A methionine sits on a strand of the target, a DUF3467 domain-containing protein, where side chains from both a strand and a helix of a 93-residue minibinder gather around it. All structures and binding outcomes described here are computed, not measured.

Target sequence: MNQPTEPQNPDAAQPQDQNAINIELSEEMAEGEYANLAMIAHSSSEFVIDFIRLMPGVAKAKVKSRIILTPEHAKRLQAALAENIERFEQANGSIKAQQETPAYPMGFGGTMGEA

Starting binder sequence: SPRSPLGERFAKEGGPIGLTLPLLTSDDRASVTIDPDARITDVELEGDPDSIFTRAVRLAVRRYRAQPIDPYEAYEDFREILLDAFAELLAAQ

## Step 1: R79M

What does R79M do in the binder's third helix? It outperforms the start in silico and is carried forward. Arg79 lies against the target's Met39 and Val63, close to the positive Arg66. Methionine keeps the Met39 contact and may relieve charge repulsion, although that need not favor it in every background.

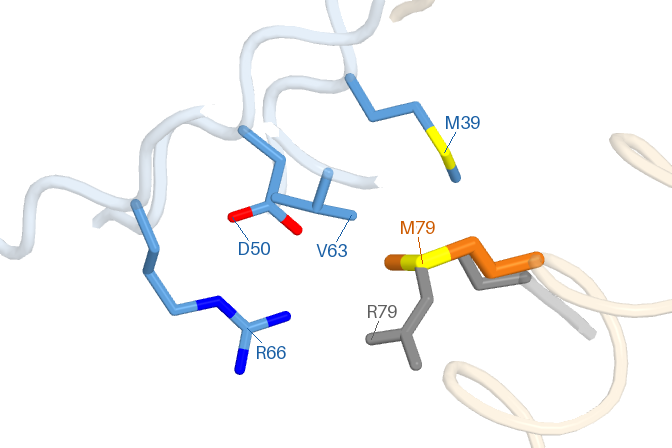
R79M, with the old side chain gray, the new one orange, and target Met39, Asp50, Val63 and Arg66 blue. Only one of the repeated predictions is pictured each time, with dashes for its possible hydrogen bonds; the discussion ignores those that don't recur across predictions.

## Step 2: E76Q

How does E76Q, in the same helix, compare? It ties computationally with the best design so far and is not kept. The salt bridge to target Arg66 becomes a hydrogen bond, suggesting that a neutral polar partner suffices.

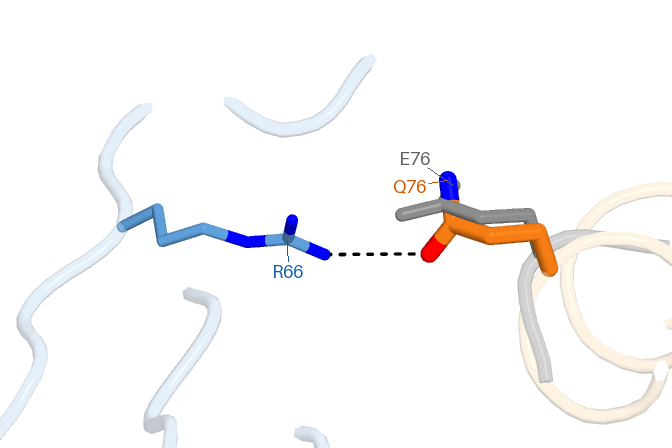
E76Q beside target Arg66.

## Step 3: L83Y

What follows from L83Y, further along that helix? The variant underperforms in silico, so leucine stays. Leu83 nestles against target Ile52 and Ala61, where a larger, more polar ring may not fit. The variant cannot be placed reliably, leaving this explanation tentative.

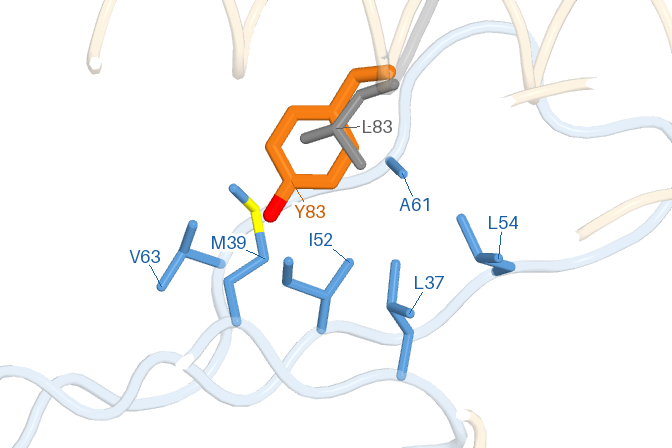
L83Y overlaid on the earlier pose, with target Ile52, Leu54, Ala61 and Val63.

## Step 4: L24D

How does L24D fare in the loop after the binder's first strand? It underperforms in silico and is dropped. Leu24 touches target Ala35, Asn36 and Leu37, and forms a backbone hydrogen bond with Asn36. The aspartate variant has no dependable docked structure, but burying a charge here is plausibly costly.

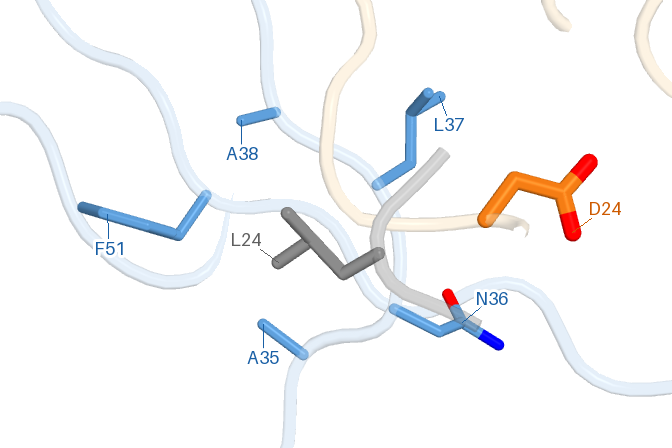
L24D overlaid on the earlier pose, with target Ala35, Asn36 and Leu37.

## Step 5: F86L

What happens with F86L in the third helix? In silico, the best design so far outperforms it, and Phe86 remains. The ring spans target Leu37 and Leu54, whereas leucine reaches only Leu54. Reduced nonpolar coverage may be responsible, though the binder's Leu6 and Arg9 also lose contacts.

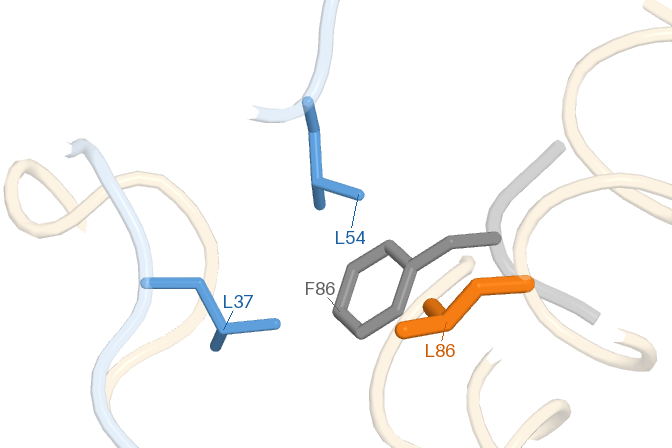
F86L beside target Leu37 and Leu54.

## Step 6: L19F and A87D

What comes of pairing L19F in the first strand with A87D in the third helix? Predicted performance is about the same, and neither is retained. Phe19 covers target Met39 and Ala41 as leucine does. Asp87 reaches target Lys60 and hydrogen-bonds to the Ala61 backbone, where alanine only grazes the loop, yet these additions bring no net benefit.

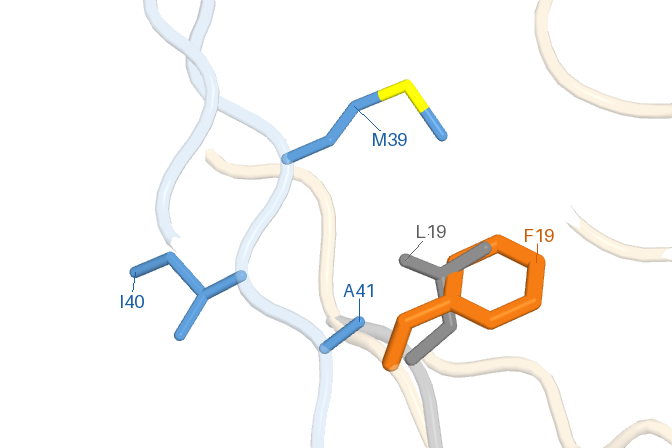
L19F with target Met39, Ile40 and Ala41, the old binder overlaid on the new pose.

## Step 7: P22L and F86R

And P22L in the first strand together with F86R? The pair roughly matches the best design so far in silico and is set aside. Leu22 preserves the backbone bond to target Ala38 but loses proline's packing against Ala38 and Ile40. Arg86 touches target Leu54 but not Leu37, much as Leu86 does, so the contacts do not explain the different outcomes.

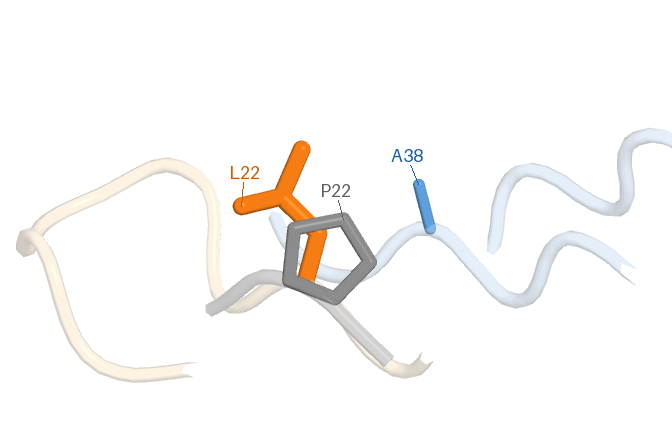
P22L with target Ala38, the old binder overlaid on the new pose.

## Step 8: L24I

What does the loop replacement L24I bring? It underperforms in silico and is discarded. No trustworthy binding geometry emerges. Isoleucine is as large and nonpolar as leucine, so its branch next to the backbone may spoil the fit against target Asn36 and Leu37.

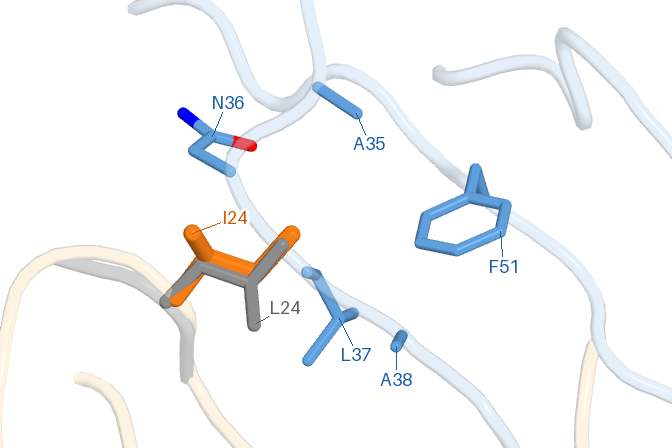
L24I overlaid on the earlier pose, with target Ala35, Asn36 and Leu37.

## Step 9: L24G

What if L24G removes that side chain? Leucine outperforms glycine in silico and stays. The variant's placement is uncertain, but glycine offers no side chain to rest on target Leu37 and probably loosens the loop.

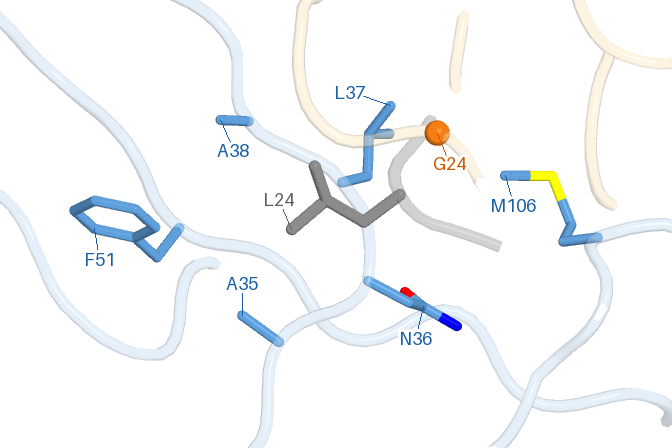
L24G near target Ala35, Asn36, Leu37 and Ala38.

## Step 10: L21I

How does L21I, in the first strand, turn out? By a wide margin, it outperforms the best design so far in silico and takes its place. Both isomers touch target Met39. Nearby, binder Leu82 regains contact with Met39, and binder Met79 reaches target Asp50. Isoleucine's preference for strands may steady this segment and help the helix settle alongside it.

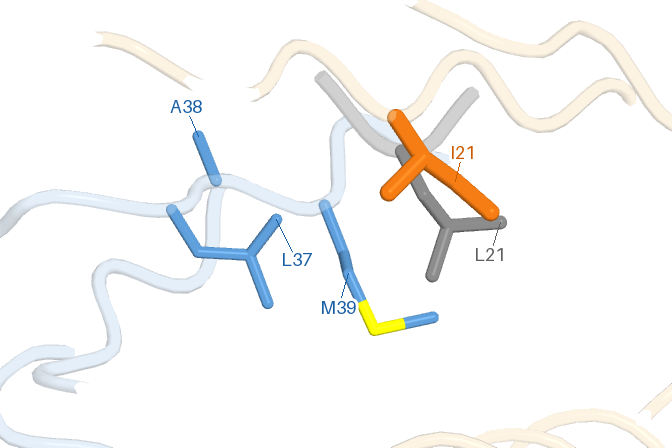
L21I beside target Leu37, Ala38 and Met39.

## Step 11: L23M

Does L23M, in the adjoining loop, change anything? The computed result is essentially level, so Leu23 remains. Methionine presses against target Asn36 and Leu54, which leucine only brushes. Its greater flexibility may offset the closer packing.

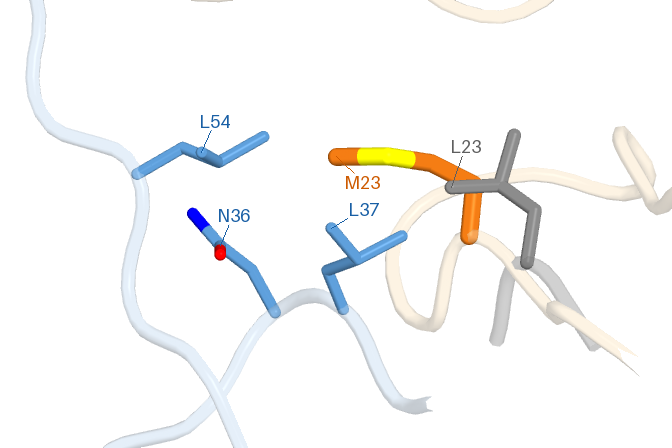
L23M beside target Asn36, Leu37 and Leu54.

## Step 12: L24V

What is the effect of L24V next door? It underperforms heavily in silico and is not kept. Valine retains the backbone bond to target Asn36 and the contacts with Asn36 and Leu37, so local contacts do not explain the drop. Elsewhere, binder Leu19 loses target Met39, and binder Tyr72 loses its hydrogen bond to target Arg66. With aspartate, isoleucine and glycine also trailing, leucine's particular shape seems to matter.

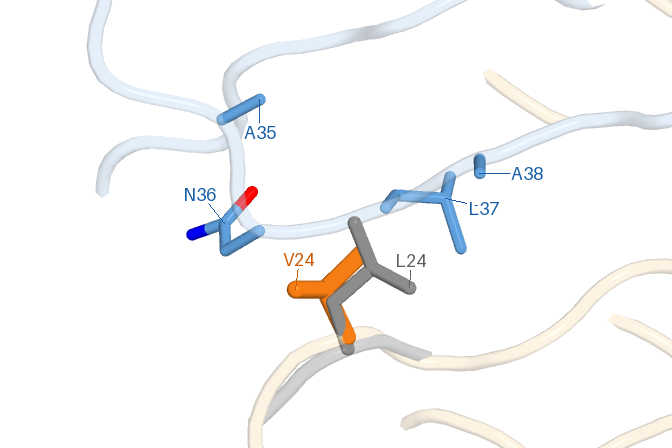
L24V with target Asn36 and Leu37, the old binder overlaid on the new pose.

## Step 13: I52S and F53L

Where do I52S and F53L, in the binder's second helix, leave the design? It holds about even in silico, and neither replacement is adopted. Binder position 52 has no consistent target contact either way. Leu53 largely gives up phenylalanine's contact with target Leu37, but binder Ile21 now reaches that residue, perhaps compensating.

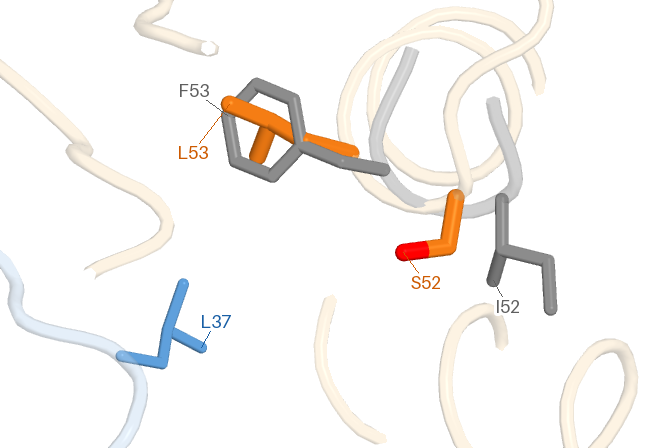
F53L and I52S with target Leu37, the old binder overlaid on the new pose.

## Step 14: E13S and M79R

What happens when E13S in the first helix accompanies the reversal M79R? Together they outperform the best design so far in silico, and both are carried forward. Ser13 gives up glutamate's hydrogen bonds to target Ser43, Ser44 and Ser45. Arg79 keeps methionine's contacts with target Met39 and Val63 and, although again near Arg66, forms a salt bridge with Asp50 that the starting design lacks. That bridge may make arginine more suitable now that Ile21 is present, but neither replacement can be credited alone.

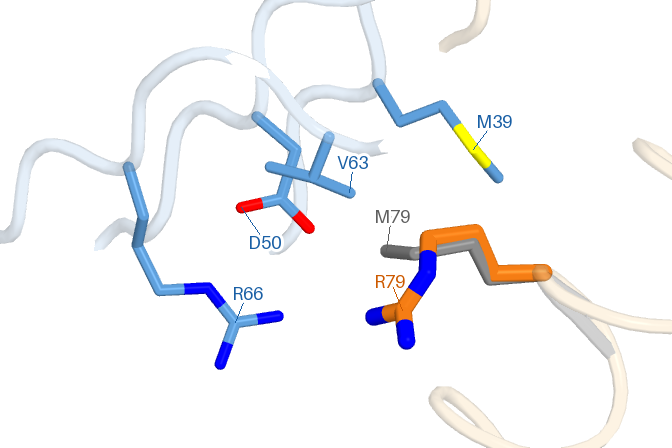
M79R with target Met39, Asp50, Val63 and Arg66, the old binder overlaid on the new pose.

## Step 15: E46T

How does the binder's fourth strand respond to E46T? The prediction hardly moves, and glutamate stays. Threonine touches target Thr101, whereas glutamate has no lasting partner, so this peripheral contact appears to add little.

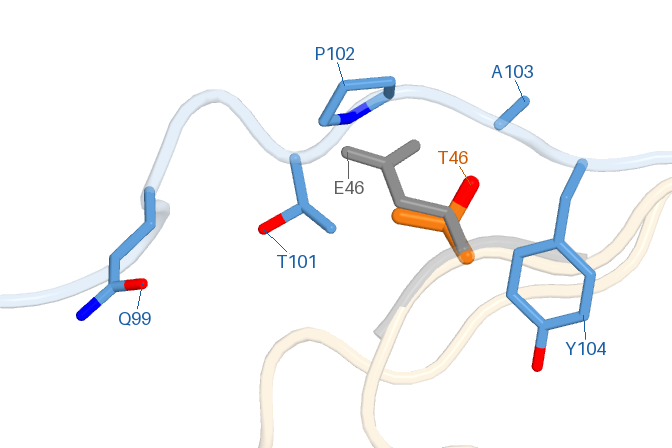
E46T near target Gln99, Thr101 and Tyr104.

## Step 16: Y75D and D84W

What do Y75D and D84W do in the third helix? The combination underperforms in silico and is dropped. Tyr75 lies against target Met39 and Ala41 and hydrogen-bonds to Asp50, while aspartate merely skims Ala41. Trp84 forfeits the salt bridge to target Lys60. The binder also shifts, and its Glu80 loses Lys60 too. Lost packing and lost charge pairing could both contribute.

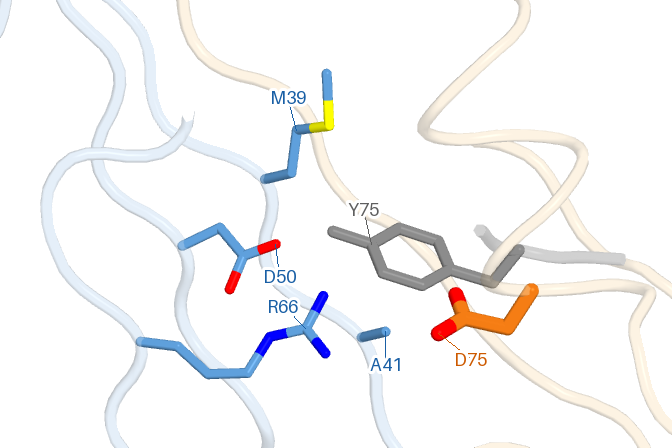
Y75D near target Met39, Ala41, Asp50 and Arg66.

## Step 17: T54Y

What about T54Y in the second helix? It performs comparably in silico and is not taken up. Neither side chain engages the target consistently. The binder shifts, bringing its Phe78 onto target Met39 while its Arg79 loses the bridge to target Asp50, among other changes that may cancel out.

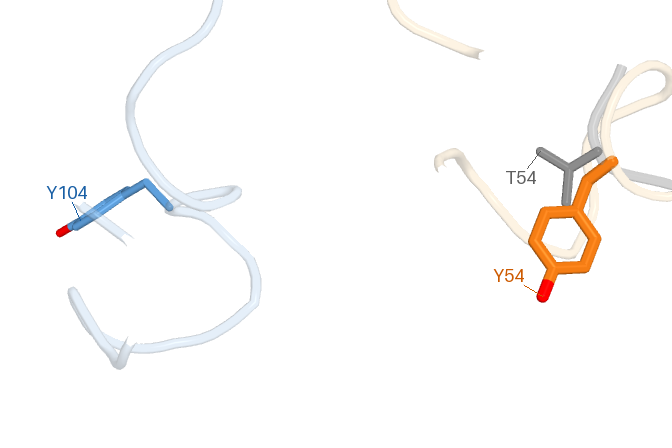
T54Y with target Tyr104.

## The overall best design

Which design leads the series? The one from step 14, which far outperforms the start in silico. It differs by E13S and L21I, since position 79 returns to arginine.

Final binder sequence: SPRSPLGERFAKSGGPIGLTIPLLTSDDRASVTIDPDARITDVELEGDPDSIFTRAVRLAVRRYRAQPIDPYEAYEDFREILLDAFAELLAAQ

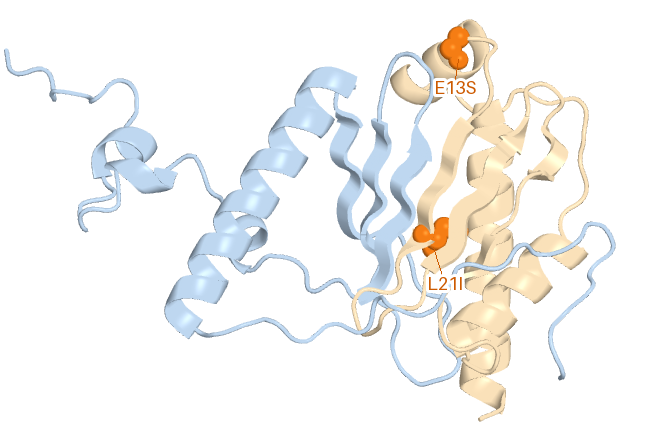
The final complex, with the target pale blue, the binder pale orange, and side chains that differ from the start as orange spheres.

## What the target wants

What do the predictions favor? They favor a binder strand and loop whose backbone, at Gly18, Thr20, Pro22 and Leu24, pairs with the target from His42 to Asn36. Side-chain shape matters along this stretch, with isoleucine preferred over leucine at 21 and leucine over every alternative tried at 24. Binder Leu19, Ile21, Tyr75, Arg79 and Leu82 surround target Met39, while binder Leu83 and Phe86 cover the target's nonpolar Ile52, Leu37 and Leu54.

Around that core, the favored design sets Tyr75 and Arg79 against target Asp50, an acidic or neutral polar residue at 76 against target Arg66, and acidic residues at 80 and 84 against target Lys60. The predictions argue against replacing Leu24, introducing tyrosine at 83, making F86L alone, or combining Y75D with D84W. Extra contacts from positions 23, 46 and 87 bring no evident gain in predicted binding.